# Docking Around a Glutamate on a MerR-Family Regulator

One glutamate gives this binding site its character. It is charged, yet it sits on a helix among greasy neighbors, so a binder has to satisfy both at once. The target is a bacterial transcriptional regulator of the MerR family, a group of DNA-binding proteins that switch genes on and off. The binder is a nanobody, a single antibody domain that makes contact mainly through three loops, CDR1 to CDR3.

Every structure and every effect described here was computed, the effects from interface scores; nothing was measured in an experiment.

Target sequence: MIISEVSEKYGMTQDALRYYERVGLIPPVPRKPNGIRDYDDYSCGWIEFIHCMRKTGVPVEVLVEYVQLYQQGSKTKEIRKELLLAELNRLDERIANLQATRKRLASKIENYDDLEKS

Starting nanobody: EVQLQESGGGLVQAGGSLRLSCAASGSTFPPLSTGWYRQAPGKQREVVAVIFARGTLAYVDSVKGRFTISRDNAKNTVYLQMNSLKPEDTAVYYCNVRLFYSPNGGEWGKGTLVTVSS

This is the structural model for those sequences.
């Protein structure tokens, strides 16, 4: 696939896709004989994973660390898992905080008439 | 360029302890991550412990509970406290820093030999 097709498929700008390769968020993308990027299934799999993780708020530096360790092979699997578990725990904390905020807002709405009468 | 110098290796009996140090000099760019790797005779270099950019510490299972990685940012030094040493821990220990723009290599020290006798 060429960059414009990948851009449409994953809802990403072409600049974001070029950035992903430039900073090491994905492995180097293969080129066609004319020099343009040719995203294969392997590259698209990385784009899908990395873009998903970015949308949940995982920082770029964390994902670059993950990609670098992944490229070292299976011996880094345990360490890569610990990196992802730390990010999962941070995500769980954000979810809990949002749920608490939602609960407070719901309570205020439920009691709204009592607050206004008083 | 970052230059790394390991120290603290030596000969120790099984059950003993050693503390490895890795002093960084040169470039002031903060590393993406800092870690310890080891290479036993006739084997491939393997990861032992890593400090990630967000401060998460990770260890391979074979050293969990026995080794502790830490750093002193004021001294630009990373440490590996190795307790309850076993003969299978015998290796040359290397420190490594990974930089944002050095995806697969980073900078390596020259190594320090640790020998654990039974």
């Amino acid at each position: 696939m060429i960059i414009s097709e990948v851009s449409e498929k994953y809802g990403m700008t072409q600049d974001a896709l070029r950035y992903y390769e430039r900073v090491g968020l994905i492995p180097p993308v293969p080129r066609k004989p004319n020099g343009i990027r040719d995203y294969d299934d392997y590259s698209c799999g990385w784009i899908e994973f990395i873009h998903c993780m970015r949308k949940t708020g995982v920082p770029v530096e964390v994902l670059v660390e993950y990609v670098q360790l992944y490229q070292q092979g299976s011996k880094t699997k345990e360490i890569r898992k610990e990196l992802l578990l730390a990010e999962l725990n941070r995500l769980d904390e954000r979810i809990a905080n949002l749920q608490a905020t939602r609960k407070r807002l719901a309570s205020k709405i439920e009691n709204y008439d009592d607050l206004e009468k008083s | 360029e970052v230059q790394l110098q390991e120290s603290g290796g030596g000969l120790v009996q099984a059950g003993g302890s050693l503390r490895l140090s890795c002093a960084a000099s040169g470039s002031t760019f903060p590393p993406l991550s800092t870690g310890w790797y080891r290479q036993a005779p006739g084997k491939q270099r393997e990861v032992v412990a890593v400090i990630f950019a967000r401060g998460t510490l990770a260890y391979v299972d074979s050293v969990k509970g026995r080794f502790t990685i830490s750093r002193d940012n004021a001294k630009n030094t990373v440490y590996l406290q190795m307790n309850s040493l076993k003969p299978e821990d015998t290796a040359v220990y290397y420190c490594n820093v990974r930089l944002f723009y050095s995806p697969n290599g980073g900078e390596w020290g020259k190594g320090t030999l640790v020998t654990v006798s039974s």

Numbering simply counts along each chain as shown. The glutamate is target Glu65. In the starting model, binder Leu32, Ser33 and Phe52 packed against it, and the backbone of binder Ala53 hydrogen-bonded to it. Further along, binder Arg54 formed a salt bridge with target Glu87, and binder Lys64 formed one with target Glu82. Each step below changed the best design so far, called the reference.

## Step 1: F52Y + R98G + P103Q

F52Y + R98G + P103Q was evaluated for its effect on binding to the target, and the predicted call was strongly unfavorable. The reference stayed as it was. In CDR2, Phe52 had packed on target Glu65, Leu69, Ile79 and Leu83. In CDR3, Arg98 had packed on Gln68, while Pro103 had no steady contact. The model could not place the variant reliably, so its new contacts are unknown. Tyrosine's added polar hydroxyl may have suited the greasy patch under residue 52 less well.

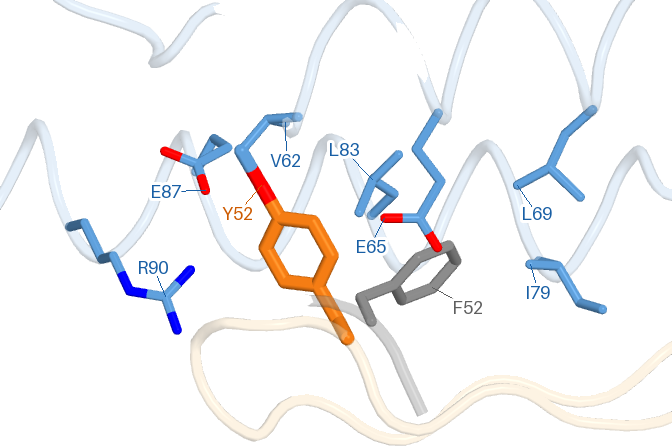
F52Y on the binder, with the old side chain in gray, the new one in orange, and target residues including Glu65, Leu69, Ile79 and Leu83 in blue. Here and below, any dashes link polar atoms that lie close in one sampled model; the discussion ignores those that don't recur across predictions.

## Step 2: F52R + L99Y

Following F52R + L99Y, the binder was predicted to hold the target much less tightly, and the reference was kept. Phe52 was again the residue with the most to lose, since Leu99 in CDR3 only grazed target Gln68. No dependable placement emerged for either new side chain. Arginine is charged, which probably sat poorly against Leu69, Ile79 and Leu83.

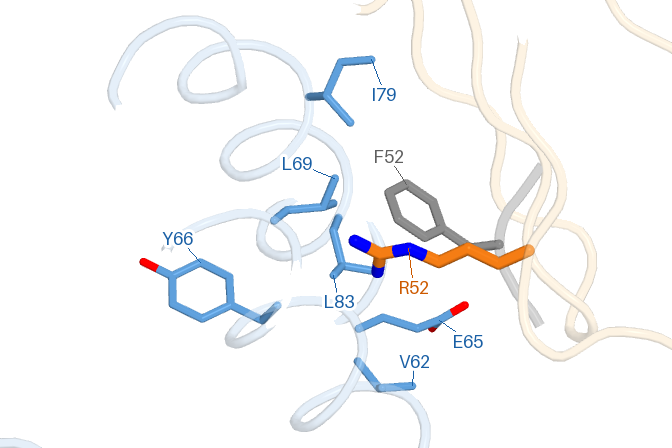
F52R laid onto the earlier design's pose, near target Glu65, Leu69, Ile79 and Leu83.

## Step 3: A53N + R54K

Computed for A53N + R54K: much weaker binding to the target, so neither change was carried forward. Both residues sit in CDR2. Ala53 had used its backbone to hydrogen-bond to target Glu65. Arg54 had packed on Pro59, Val62 and Arg90 and bridged to Glu87, despite the like charge of Arg90 nearby. The variant's contacts could not be modelled with confidence. Lysine keeps the positive charge, so charge alone may not be enough at position 54, though A53N could equally be responsible.

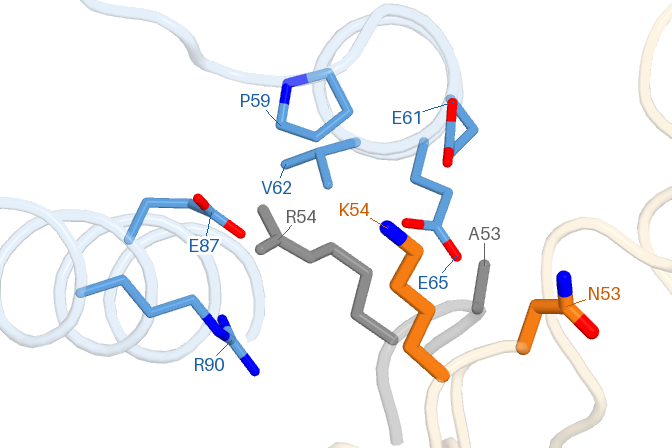
R54K + A53N laid onto the earlier design's pose, near target Glu65, Glu87 and Arg90.

## Step 4: L32Q + R54N

The predicted effect of L32Q + R54N on target engagement was a large reduction relative to the reference, which stood. Leu32, in CDR1, had packed on target Glu61, Val64 and Glu65, and Arg54 had held its salt bridge to Glu87. The model gave no trustworthy view of the replacements. Asparagine is uncharged and could not have kept that salt bridge, which may explain part of the drop.

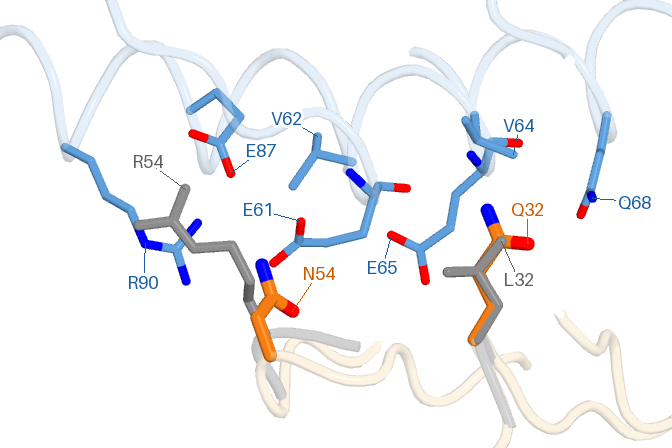
R54N + L32Q laid onto the earlier design's pose, near target Glu61, Val64, Glu65 and Glu87.

## Step 5: T56G + F100V

By prediction, the T56G + F100V mutant should bind the target far less avidly than the reference, which remained in place. In CDR2, Thr56 had packed on target Ala86 and hydrogen-bonded to Arg90. In CDR3, Phe100 had packed on Val23 and Val60. The new contacts could not be resolved. Both replacements are smaller, so lost contact surface is a likely reason, but the two effects cannot be separated.

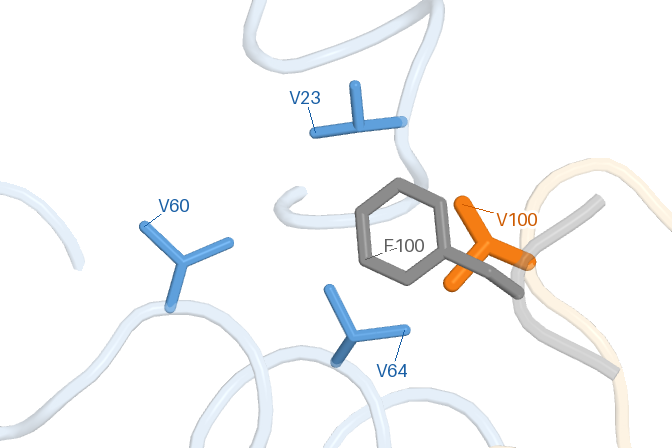
F100V beside target Val23, Val60 and Val64.

## Step 6: L32Y + A58Y + R98T

L32Y + A58Y + R98T was evaluated for its effect on binding to the target, and the predicted call was strongly unfavorable. The reference did not change. Leu32 had packed on target Glu61, Val64 and Glu65, Ala58 in CDR2 on Ile79 and Glu82, and Arg98 on Gln68. The variant's pose was too uncertain to read. Tyrosine is far larger than alanine, so crowding at position 58 is one possibility.

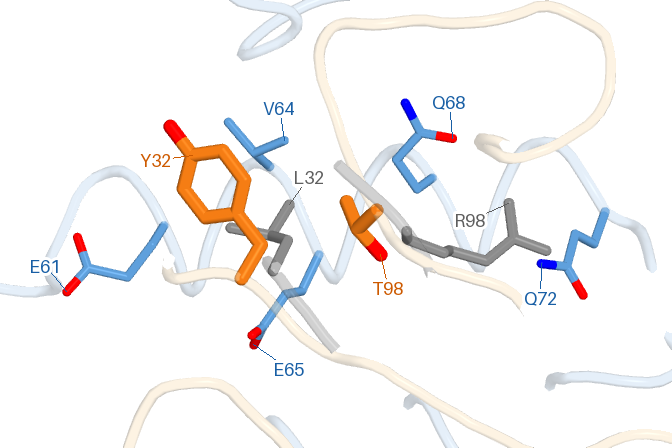
L32Y + R98T near target Glu61, Val64, Glu65 and Gln68.

## Step 7: F52H + F100L

Following F52H + F100L, the binder was predicted to bind the target much less tightly, and the reference was retained. Phe52 had covered target Glu65, Leu69, Ile79 and Leu83, while Phe100 had packed on Val23 and Val60. What the new residues touched could not be settled. Histidine is more polar than phenylalanine, and leucine lacks an aromatic ring; either loss may have mattered.

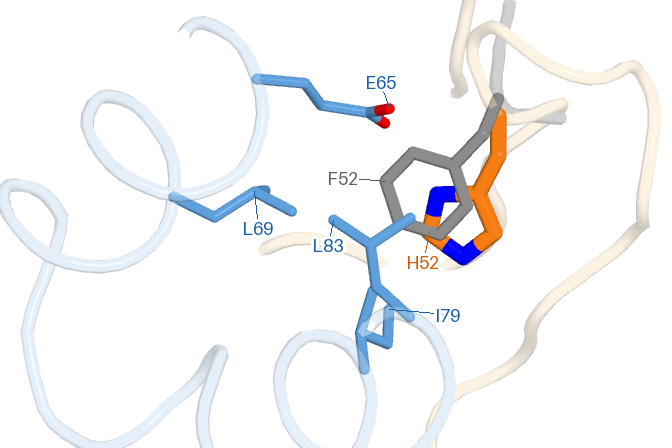
F52H near target Glu65, Leu69, Ile79 and Leu83.

## Step 8: L32F + F52L + R98A

Computed for L32F + F52L + R98A: much weaker binding to the target. The reference carried on unchanged. The three residues had covered neighboring ground: Leu32 on target Glu61, Val64 and Glu65, Phe52 on Glu65, Leu69, Ile79 and Leu83, and Arg98 on Gln68. Again the model offered no reliable replacement contacts. Leucine at 52 is still greasy, so the flat aromatic ring may matter there too, though any of the three changes could be at fault.

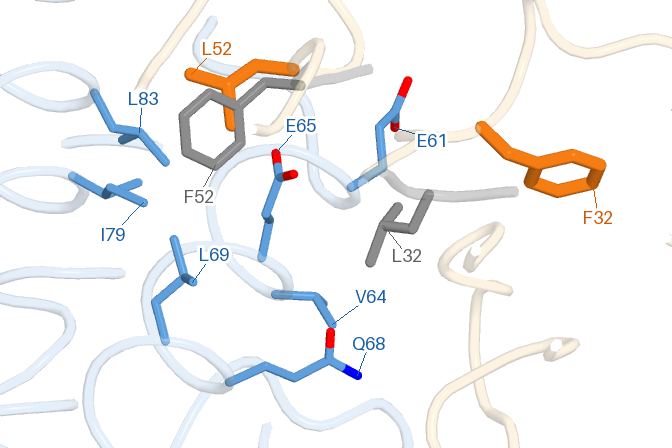
F52L + L32F near target Glu61, Glu65, Leu69 and Leu83.

## Step 9: S33K + Y59F

The predicted effect of S33K + Y59F on target engagement was a large reduction relative to the reference, so both changes were dropped. Ser33, in CDR1, had packed on target Glu65. Tyr59, in CDR2, had only brushed Ile79 and Glu82. A lysine facing a glutamate sounds attractive on charge, but no dependable contact was modelled. Lysine is much longer than serine and may simply have been too big for the spot.

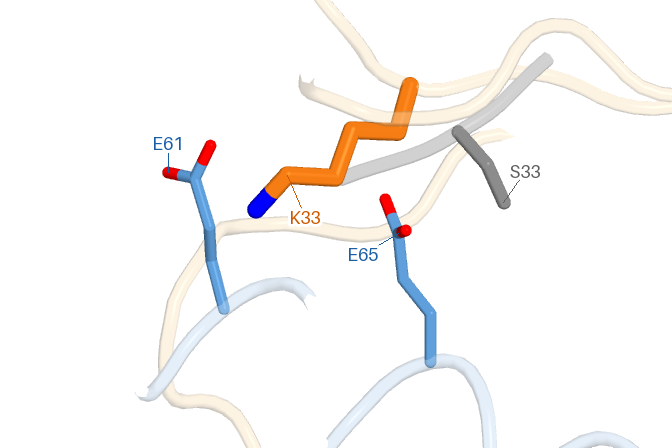
S33K near target Glu61 and Glu65.

## Step 10: R98I + G106S

By prediction, the R98I + G106S mutant should bind the target far more avidly than the reference, and it became the new reference. Arg98 had packed on target Gln68 alone; Ile98 packed on both Glu65 and Gln68. Residue 106, also in CDR3, went from no steady contact to a faint touch on Gln68. Elsewhere, binder Phe100 gained packing on Val64, while binder Asp61 stopped packing on Glu78. Greasy isoleucine may settle on this surface more easily than charged arginine, though G106S came with it.

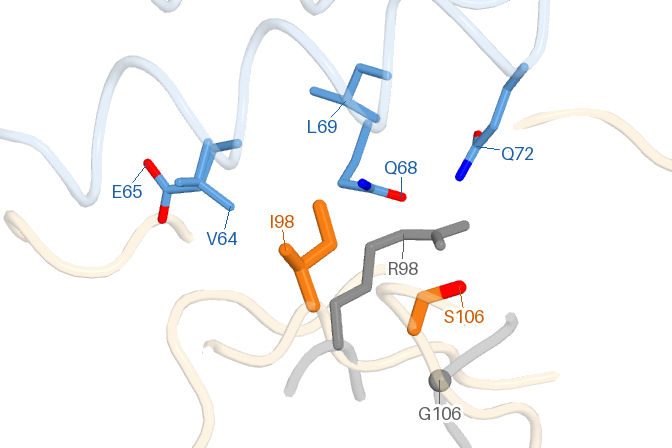
R98I + G106S near target Val64, Glu65, Gln68 and Leu69.

## Step 11: S33F + F52Y + Y59S

S33F + F52Y + Y59S was evaluated for its effect on binding to the target, and the predicted call was strongly unfavorable. The reference from step 10 stood. This time the contacts were visible, and they looked respectable. Phe33 kept Glu65 and added Leu69. Tyr52 still packed on Glu65, Leu69 and Leu83, and its side chain hydrogen-bonded to the backbone of Ile79. Residue 59 touched Ile79 lightly before and after. These contacts do not explain the drop.

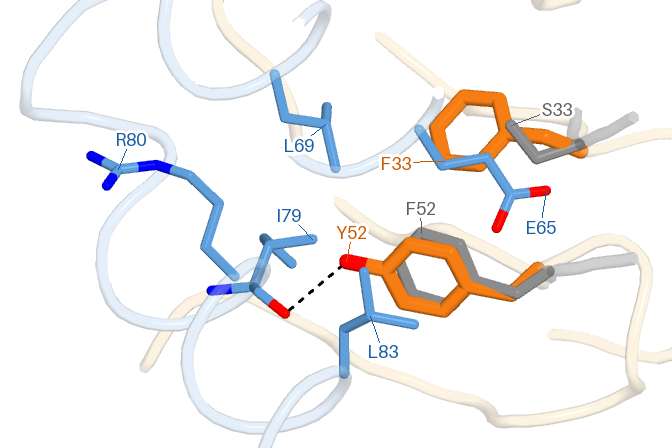
F52Y + S33F near target Glu65, Leu69, Ile79 and Leu83.

## Step 12: R54E + I98R

Following R54E + I98R, the binder was predicted to bind the target much less tightly, and the reference was kept. Arg54 had bridged to target Glu87, packed on Pro59, Val62 and Arg90, and hydrogen-bonded to Arg90 through its backbone. Ile98 had packed on Glu65 and Gln68. The variant could not be placed with confidence. Glutamate reverses the charge at 54 and would be expected to repel Glu87, but the return of arginine at 98 may have contributed.

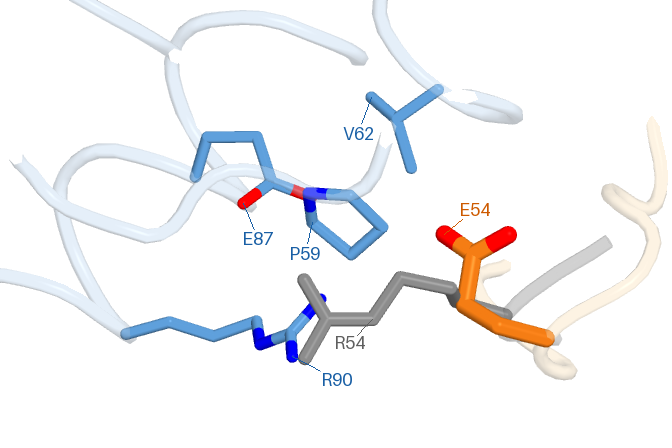
R54E near target Pro59, Val62, Glu87 and Arg90.

## Step 13: F29Y + Y101G + N104K

Computed for F29Y + Y101G + N104K: tighter binding to the target, and the trio joined the reference. The direct contacts hardly advertise it. Residue 29, in CDR1, had no steady contact either way. In CDR3, Tyr101 had packed on Val23, while Gly101 merely brushed Arg22 and Val23; residue 104 grazed Gln68 throughout. The gains came elsewhere: the backbone of binder Ser33 hydrogen-bonded to Glu65, and binder Ile98 added Leu69, although binder Phe100 lost Glu61. Those gains may account for the improvement, but not for which change produced it.

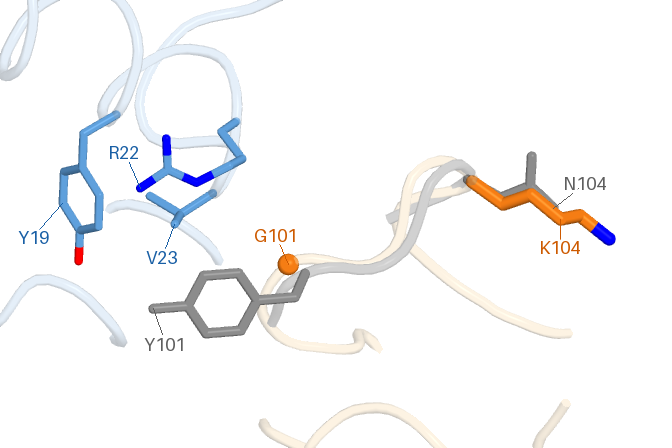
Y101G + N104K near target Tyr19, Arg22 and Val23.

## Step 14: I98R + K104S + S106G

The predicted effect of I98R + K104S + S106G on target engagement was a large reduction relative to the reference, which was retained. Ile98 had packed on target Glu65, Gln68 and Leu69. Arg98 packed on and hydrogen-bonded to Gln68 but lost the other two. Residues 104 and 106 gave up their faint touches on Gln68, while binder Asp61 regained packing on Glu78. One new hydrogen bond probably did not repay the lost greasy packing.

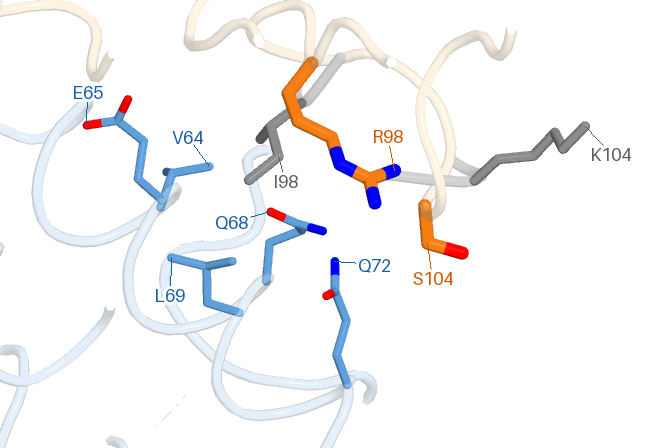
I98R + K104S near target Val64, Glu65, Gln68 and Leu69.

## Step 15: S33H + L57N

By prediction, the S33H + L57N mutant should bind the target less avidly than the reference, which stayed. His33 hydrogen-bonded to Glu65, replacing serine's backbone bond, and packed on Glu65 and Leu69. Residue 57, in CDR2, had no steady contact before or after. Binder Tyr37 gained packing on Lys75, and binder Asn96 a hydrogen bond to Gln72. Against that, binder Leu32 lost Glu65, Phe52 lost Leu69 and Val47 lost Thr76. The larger histidine may have pushed neighbors aside.

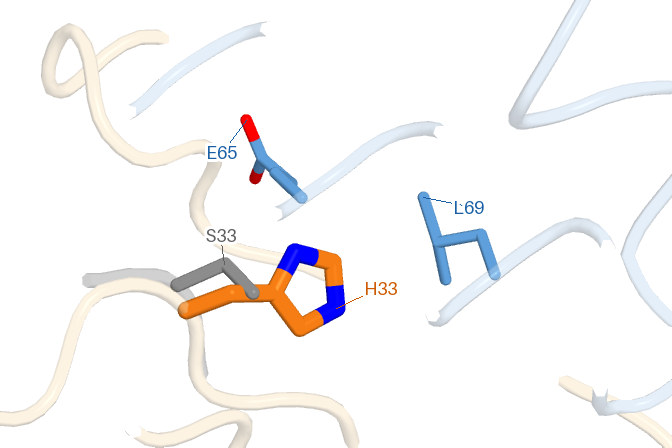
S33H near target Glu65 and Leu69.

## Step 16: L32M + A58I + G105E

L32M + A58I + G105E was evaluated for its effect on binding to the target, and the predicted call was strongly unfavorable. The reference held. Met32 kept all of leucine's contacts, with Glu61, Val64 and Glu65. Ile58 kept Ile79 and Glu82 and added Leu83. Residue 105, in CDR3, lost a faint touch on Gln68. Elsewhere, binder Ser33 lost its backbone hydrogen bond to Glu65 and binder Val47 its packing on Thr76, while binder Asn96 gained a hydrogen bond to Gln72. These modest shifts do not clearly explain so large a drop.

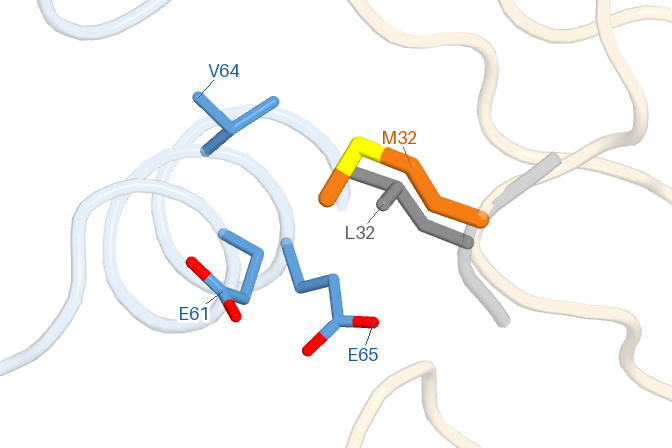
L32M near target Glu61, Val64 and Glu65.

## Step 17: V50L + T56I

Following V50L + T56I, the binder was predicted to bind the target less tightly, so the reference was unchanged. Both residues sit in CDR2. Leu50 kept Ile79 and added Leu69, and Ile56 kept threonine's packing on Ala86. But binder Arg54 lost both its packing on Arg90 and its backbone hydrogen bond there. The added bulk may have disturbed that neighboring residue.

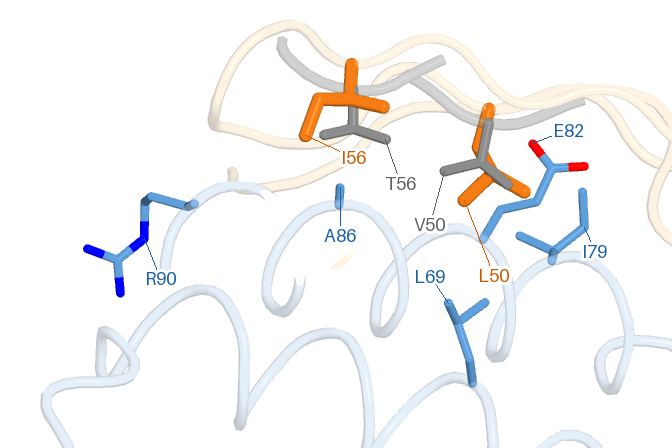
T56I + V50L near target Leu69, Ile79, Ala86 and Arg90.

## The best design

The best design was the reference set at step 13, carrying R98I + G106S + F29Y + Y101G + N104K. It was predicted to bind far better than the starting nanobody.

Final nanobody: EVQLQESGGGLVQAGGSLRLSCAASGSTYPPLSTGWYRQAPGKQREVVAVIFARGTLAYVDSVKGRFTISRDNAKNTVYLQMNSLKPEDTAVYYCNVILFGSPKGSEWGKGTLVTVSS

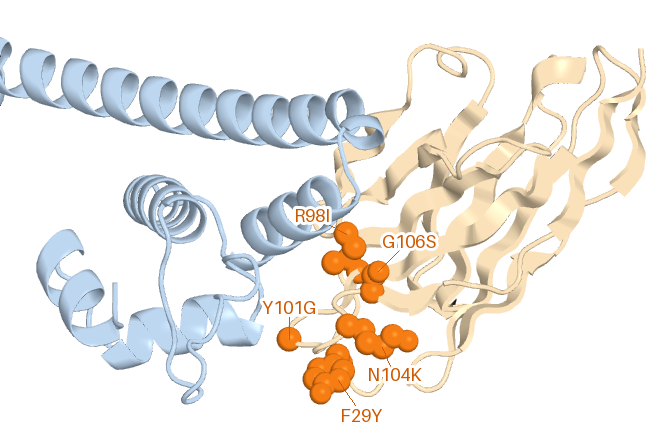
The whole final complex, with the target in pale blue, the binder in pale orange, and the side chains that differ from the start as orange spheres.

## What this target wants from a binder

The predictions favor a greasy center. Phenylalanine at binder position 52 covers target Glu65, Leu69, Ile79 and Leu83, and every design that replaced it, with tyrosine, arginine, histidine or leucine, was predicted to be much weaker. Isoleucine at 98 complements it on Glu65, Gln68 and Leu69. Both designs that put arginine back there fell sharply, and those with glycine, threonine or alanine did no better. Leucine at 32 and phenylalanine at 100 also look worth keeping.

Around that center, the predictions favor arginine at 54, facing target Glu87; lysine, asparagine and glutamate all appeared in much weaker designs. Lys64 offers a similar charge pairing with target Glu82, but it was never varied. Serine at 33, threonine at 56 and alanine at 58 are best left alone, and bulk at 33 or 58 is best avoided.

The doubt is that every change was made in company, so no single residue's effect was isolated. Nor is a longer contact list a guarantee: step 11 gained contacts and was still predicted to be much weaker.